Substitutions in a nanobody designed against oxidation resistance protein 1

The target was oxidation resistance protein 1 from Chromadorea, possibly a single domain of it: MSPVLLIIRDTTGNVFGAVASTAIKPQDHYYGTGATTLLWRFEGEYPKRSAVDYRWTGANQFFTNASKECLTFGAGGGHFGLWLDAELNRGRTQRCETFDNEPLTGGESDFFVQDVEAFGFSM

The starting binder was a 118-residue nanobody (VHH): QVKLEESGGGLVQAGGSLRLSCAASGSTRSIAVTGWFRQAPGKEREFVADILSKEDNTYYADSVKGRFTIYRDNYKNTVYLQMNSLKPEDTAVYYCNALDSLDGENYWGQGTQVTVSS

Structure prediction before any mutation:
Amino acid sequence: MSPVLLIIRDTTGNVFGAVASTAIKPQDHYYGTGATTLLWRFEGEYPKRSAVDYRWTGANQFFTNASKECLTFGAGGGHFGLWLDAELNRGRTQRCETFDNEPLTGGESDFFVQDVEAFGFSM
Amino acid sequence: QVKLEESGGGLVQAGGSLRLSCAASGSTRSIAVTGWFRQAPGKEREFVADILSKEDNTYYADSVKGRFTIYRDNYKNTVYLQMNSLKPEDTAVYYCNALDSLDGENYWGQGTQVTVSS
Repeated sequence: MSPVLLIIRDTTGNVFGAVASTAIKPQDHYYGTGATTLLWRFEGEYPKRSAVDYRWTGANQFFTNASKECLTFGAGGGHFGLWLDAELNRGRTQRCETFDNEPLTGGESDFFVQDVEAFGFSM
Repeated sequence: QVKLEESGGGLVQAGGSLRLSCAASGSTRSIAVTGWFRQAPGKEREFVADILSKEDNTYYADSVKGRFTIYRDNYKNTVYLQMNSLKPEDTAVYYCNALDSLDGENYWGQGTQVTVSS
């Protein structure tokens, strides 16, 4: 298993992302596992930020979906937990049933991406 | 853009059944999740059930588990909500919602009234 850590910095300075259970590939359906997949964000103001994670609630299995149009983590209840457009330029984040997350920006549902990084790692 | 149209609502006695339909048209290929919500007078809209567009994975609110079943007909671009053992507490306007992966937004129908008399 080779999970991927996704790190996003938006244009207003928020830092957040996801851990995906395996490499992110266009499959046009949901995949992943509840044991590994999660959402996370930093909260607080520089220099005292802390990490908050949002783990699987058990409510559904809508973990990761990548397609030619977008990348999403978490869904249900009318929202994506984290949605990124195909060009990784814009995103949306709202509470979803998969992770019962707060908006990962800490407030606003819409954001513009400044930077995106992905790291593979062993667990 | 996705357009949703609900139908199948009506008046029914407690213990009865109804089947709601949500027909999707327009740019439906990118719909990721379709679901049902309901809103009783003076209350906030609440989640009822949802289903993935490409697989049969479903999720239900606790209040409807075992009584309601969501399913879809791929040929008709239609998602159904079979409601059995209806209770007066199920009285509400039922709204269809589609979560679209292309723009990350959700789309709503105009709703269909379900009234359960005791």

The site consisted mostly of target loops: Asp28 to Tyr30, Ala59 to Phe62, and a glycine-rich stretch from Ala75 to Phe80, with Trp83, Arg90 and Arg92 on neighbouring strands. Of the nanobody's binding loops, CDR2 faced target Tyr30 and Phe62, CDR1 reached Phe62 and Phe80, and CDR3 extended from Gly78 to Arg92. Numbering is sequential along each chain and follows no antibody scheme.

All structures and binding changes here were computed, not measured. Each mutant was made from the best design so far, called the working design, and compared with it.

The first mutant, D103E+G104M, altered CDR3, where Asp103 grazed target Trp83 and Arg92 and Gly104 made a backbone hydrogen bond to that arginine. The predicted effect was strongly negative. No reliable binding pose emerged. A long methionine may have disturbed a loop shaped around glycine, but the two substitutions could not be judged separately.

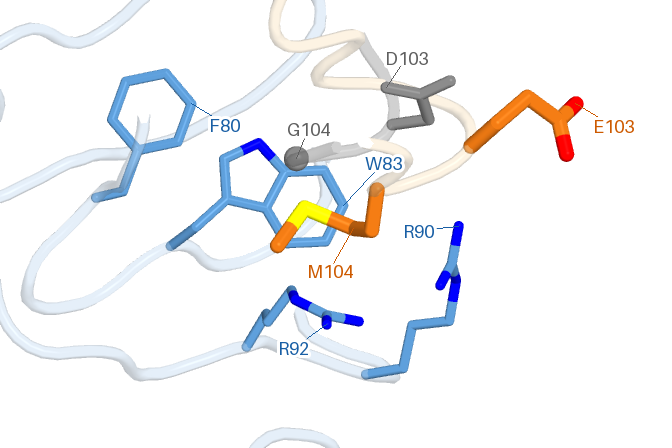
D103E+G104M is shown near target Phe80, Trp83, Arg90 and Arg92, with old side chains gray, new ones orange and target residues blue. These views use one predicted model apiece and draw its polar contacts as dashes; the text follows the consensus of the predictions, so the two can differ.

N106D replaced a CDR3 asparagine that hydrogen-bonded to the backbone of target Gly78. Predicted affinity fell sharply, and the nanobody could not be placed with confidence. Aspartate has nearly the same shape, but it is charged and lacks the amide that can donate a hydrogen bond, so it probably suited this backbone poorly.

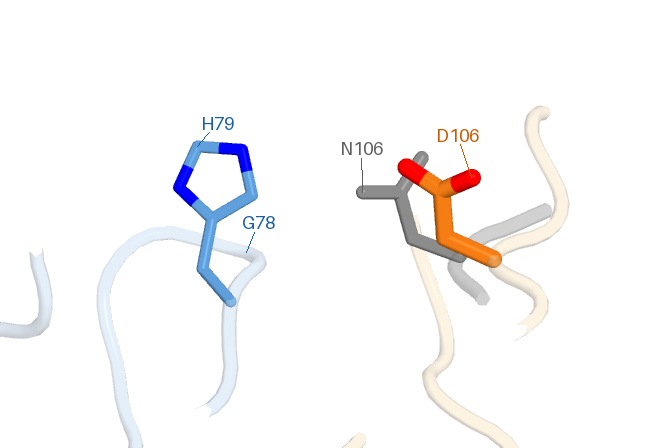
N106D is overlaid on the working design's pose beside target Gly78 and His79.

In CDR2, D50Y changed an aspartate that only brushed target Phe62, Gly76 and Gly77. The modelled interaction became far weaker, with no dependable pose. Light contact need not mean spare room, and the tyrosine ring may have crowded the target's glycine-rich loop.

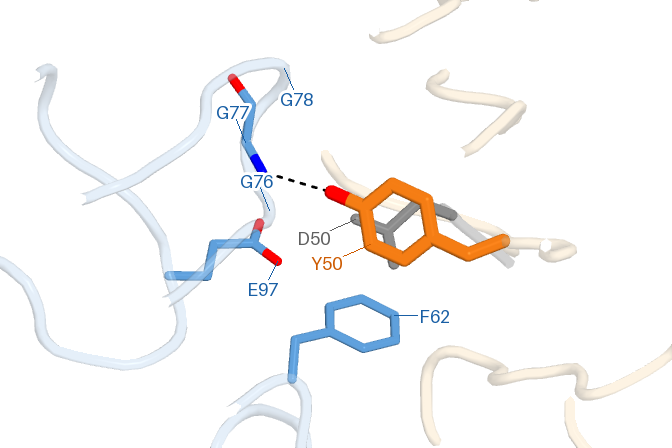
D50Y is shown with target Phe62, Gly76, Gly77, Gly78 and Glu97.

L102R exchanged a CDR3 leucine that rested against target Glu69. The predicted effect was positive, and this mutant became the working design. Arg102 made only glancing contact with target Glu69 and Trp83. A positive side chain plausibly suits an acidic neighbour better than leucine does, but no salt bridge appeared, so the contacts did not settle the reason.

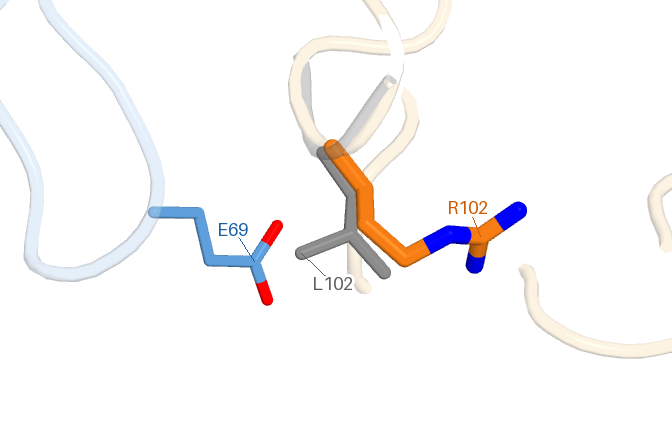
L102R is shown beside target Glu69.

V33I+E105Q changed CDR1 Val33, which lay against target Phe62, and CDR3 Glu105, which packed and formed a salt bridge with target Arg92. Predicted affinity rose, and both substitutions were kept. Ile33 and Gln105 retained those packing partners, although the salt bridge was gone. Elsewhere, binder Glu55 gained a hydrogen bond to the backbone of target Tyr30, while binder Asn106 lost packing against target Gly78. The larger isoleucine may have filled space better, but this pair alone could not show which substitution helped.

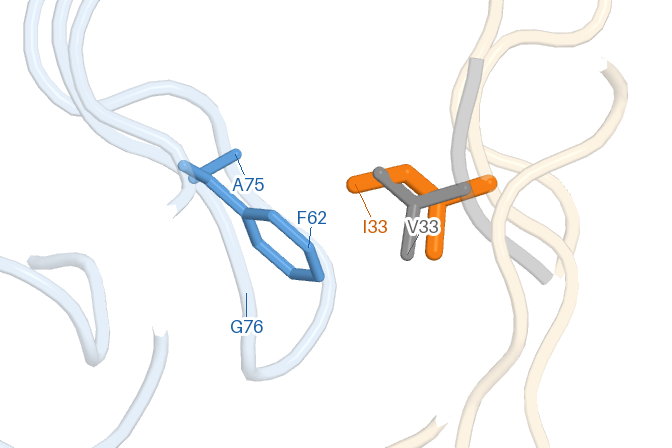
V33I is shown with target Phe62, Ala75 and Gly76.

L52P put proline in place of a CDR2 leucine that touched target Tyr30 and Phe62. The modelled interaction grew stronger, and the proline was carried forward. Pro52 kept only the Phe62 contact, but binder Ile33 now reached target Tyr30. Binder Tyr59 left target Ala59 to pack against Gln61 and hydrogen-bond to its backbone. Proline is compact and restricts the backbone, so it may have steadied CDR2 and let nearby residues settle closer.

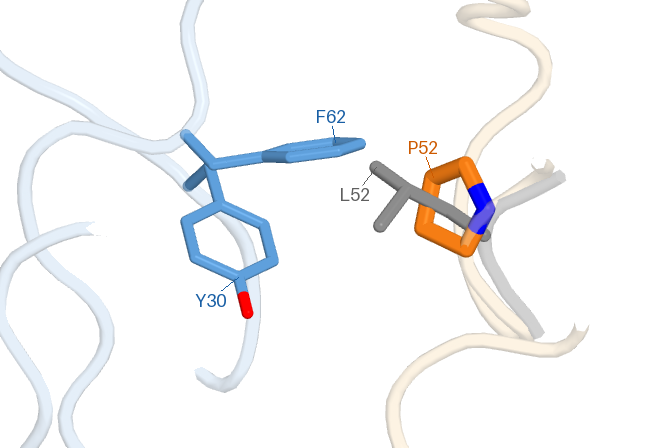
L52P is shown with target Tyr30 and Phe62.

N106V revisited the binder asparagine, which at this stage both packed against target Gly78 and hydrogen-bonded to its backbone. Predicted affinity was much lower, and no trustworthy complex was obtained. Valine's side chain cannot make hydrogen bonds. Together with N106D, this suggested that the amide itself mattered, since neither similar shape nor neutrality was enough.

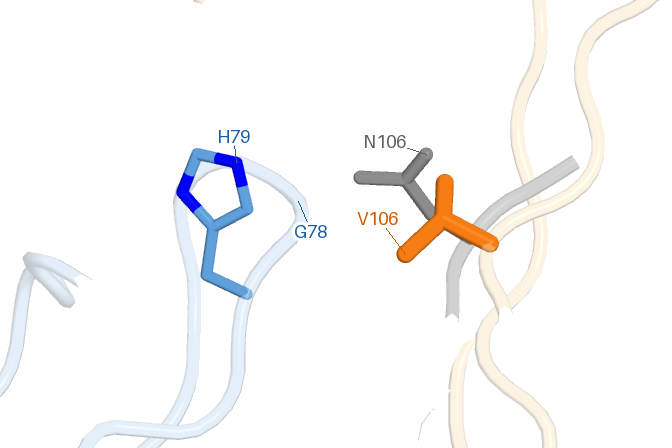
N106V is superimposed on the working design's pose near target Gly78 and His79.

L99V shortened a CDR3 leucine that lay across target Gly78, His79 and Phe80. The predicted effect was negative, so leucine stayed. Val99 still met Gly78 and Phe80 but no longer reached His79. Both side chains are hydrophobic, which made leucine's extra length the likely advantage.

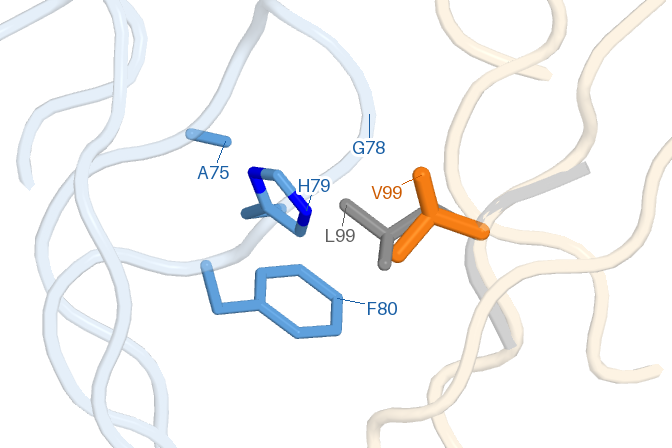
L99V is shown with target Ala75, Gly78, His79 and Phe80.

At the base of CDR3, N97K replaced an asparagine in marginal contact with target Gly78. The modelled interaction weakened greatly, leaving the pose uncertain. A long, charged lysine may have found neither room nor a compensating charge there, or it may have disturbed the loop's own structure.

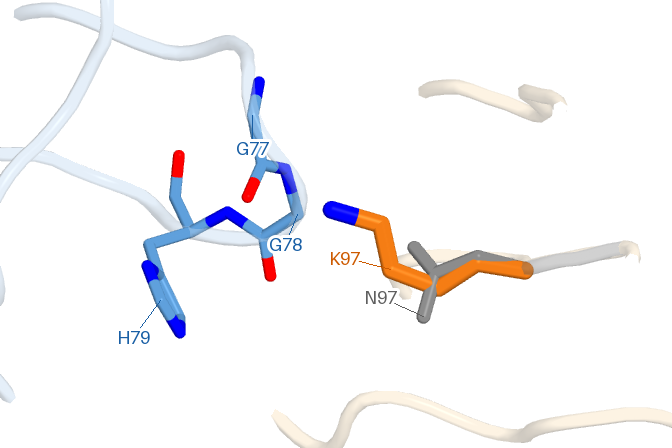
N97K is laid over the working design's pose beside target Gly77, Gly78 and His79.

G104P changed the binder glycine whose backbone hydrogen-bonded to target Arg92. Predicted affinity dropped. Pro104 nevertheless kept that bond and packed against target Phe80, Trp83 and Arg92, and binder Asp103 gained a salt bridge with target Arg90. Binder Gln105, however, lost its contact with Arg92. The added contacts may have come at the cost of a less favorable loop shape.

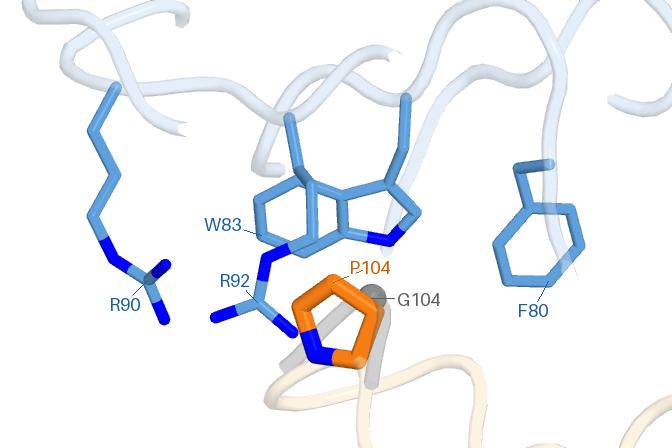
G104P is shown with target Phe80, Trp83, Arg90 and Arg92.

G104Q gave the same glycine, the backbone partner of target Arg92, a flexible polar side chain. The predicted effect was heavily negative, and the complex had no well-defined arrangement. This echoed the earlier mutant containing Met104 and suggested that a long side chain here was disruptive even without a change at binder position 103.

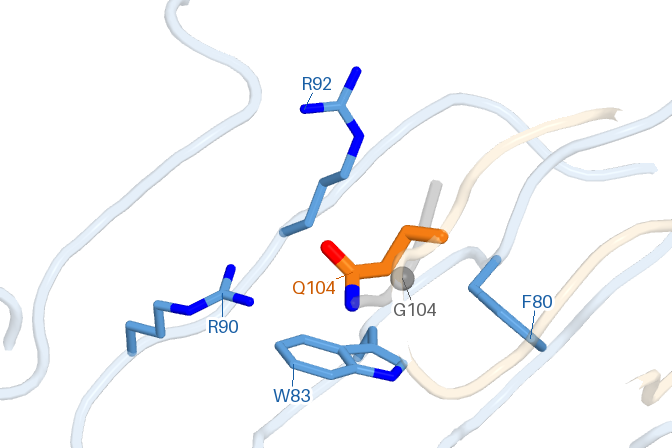
G104Q is shown near target Phe80, Trp83, Arg90 and Arg92.

Y59F+D100E combined changes in CDR2 and CDR3. Binder Tyr59 lay along target Asn60, Gln61 and Phe62 and hydrogen-bonded to the Gln61 backbone, while binder Asp100 skimmed target Phe80. The modelled interaction was far weaker. Phe59 sat against target Ala59 and Glu97 instead, without the hydrogen bond, and Glu100 still only skimmed Phe80. Binder Lys54 lost its salt bridge with target Asp28, and binder Asn106 its packing against target Gly78. Removing the tyrosine hydroxyl plausibly released an anchor, although a contribution from D100E could not be excluded.

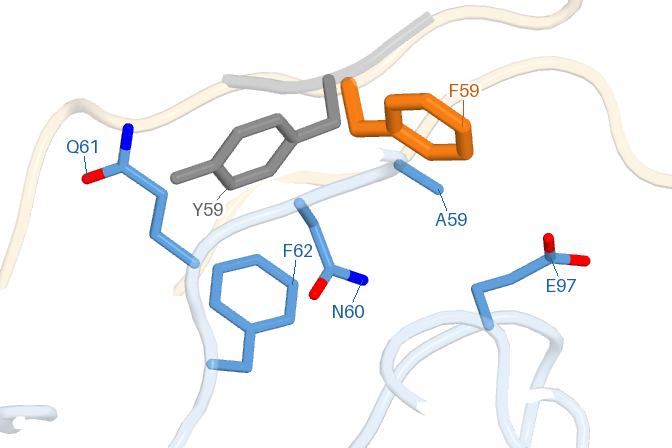
Y59F is shown with target Ala59, Asn60, Gln61, Phe62 and Glu97.

I33L+E55F replaced binder Ile33, which contacted target Tyr30 and Phe62, and binder Glu55, which touched target His29 and Tyr30 and hydrogen-bonded to the latter's backbone. Predicted affinity fell steeply. Leu33 met target Ala75 instead of the aromatic pair, Phe55 found no stable contact, and binder Lys54 lost both its packing and its salt bridge with target Asp28. Different branching at position 33, loss of a polar group at 55, or both may have loosened this side of the interface.

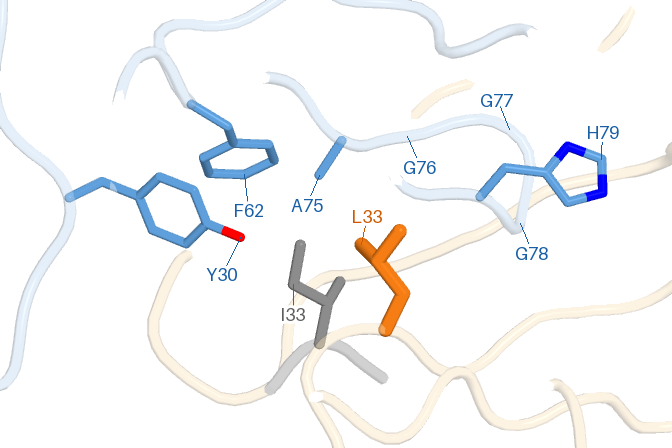
I33L is shown with target Tyr30, Phe62 and Ala75 through His79.

I33V restored the original valine where binder Ile33 spanned target Tyr30 and Phe62. The modelled interaction got weaker, and isoleucine was retained. Val33 held on to Phe62 but fell short of Tyr30. This reversal isolated position 33: with Pro52 present, isoleucine's extra carbon helped, probably by reaching both rings.

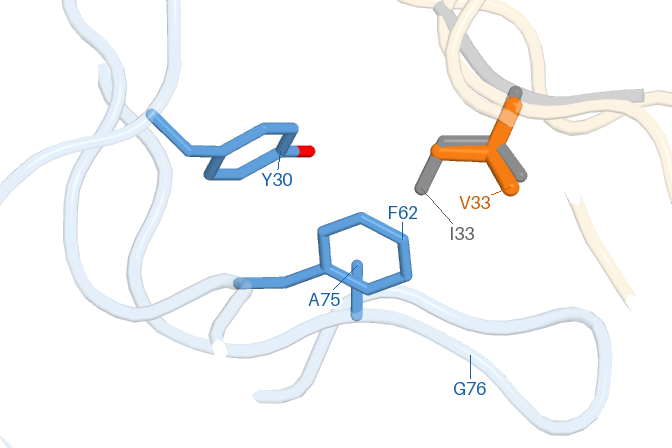
I33V is shown with target Tyr30, Phe62, Ala75 and Gly76.

G104A added just a methyl group to the binder glycine that hydrogen-bonded to target Arg92. The predicted effect was large and negative. Ala104 packed against target Phe80, Trp83 and Arg92 but lost the backbone bond. Across the interface, binder Tyr59 lost its hydrogen bond to target Gln61 and its packing with Gln61 and Phe62. Because alanine fared worse than the larger proline, size alone was no explanation. More likely, glycine allowed a backbone arrangement that seated the whole nanobody, and proline preserved part of it.

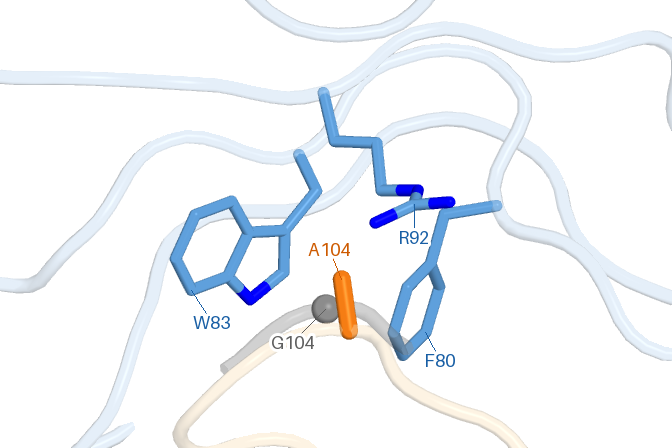
G104A is shown with target Phe80, Trp83 and Arg92.

The best design overall carried V33I+L52P+L102R+E105Q, with a confidently modelled interface and far higher predicted affinity than the start: QVKLEESGGGLVQAGGSLRLSCAASGSTRSIAITGWFRQAPGKEREFVADIPSKEDNTYYADSVKGRFTIYRDNYKNTVYLQMNSLKPEDTAVYYCNALDSRDGQNYWGQGTQVTVSS

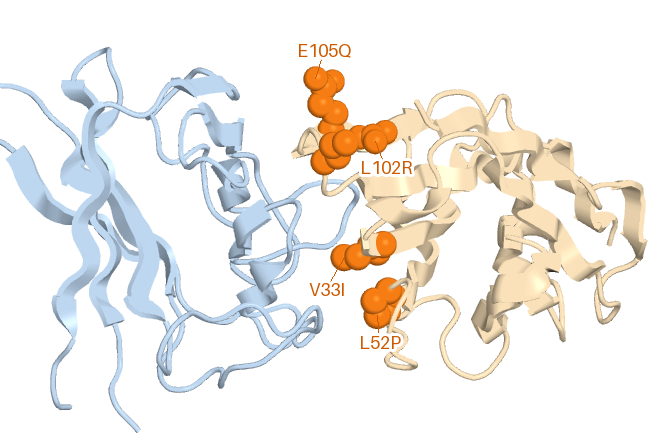
The final complex is shown with the target pale blue, the binder pale orange and the side chains that differ from the start as orange spheres.

Around target Tyr30 and Phe62, the predictions favored closely fitted hydrophobic side chains, with isoleucine over valine at binder position 33 and proline over leucine at 52. Polar contacts bordered this patch: binder Lys54 paired with target Asp28, while binder Glu55 and Tyr59 hydrogen-bonded to the target backbone. None of those three was varied alone, so their individual importance remained an inference.

Along target Gly78 to Phe80, the predictions favored leucine's reach at binder position 99 and asparagine's amide at 106. Near target Trp83 and Arg92, the preferred design used backbone hydrogen bonds from binder Ser101 and Gly104. Arginine was favored over leucine at binder position 102, and neutral glutamine was acceptable at 105. The changes to avoid, by these predictions, were any of the tested side chains at binder position 104, loss of the amide at 106, and large residues such as tyrosine at 50 or lysine at 97 facing the target's glycine-rich loop.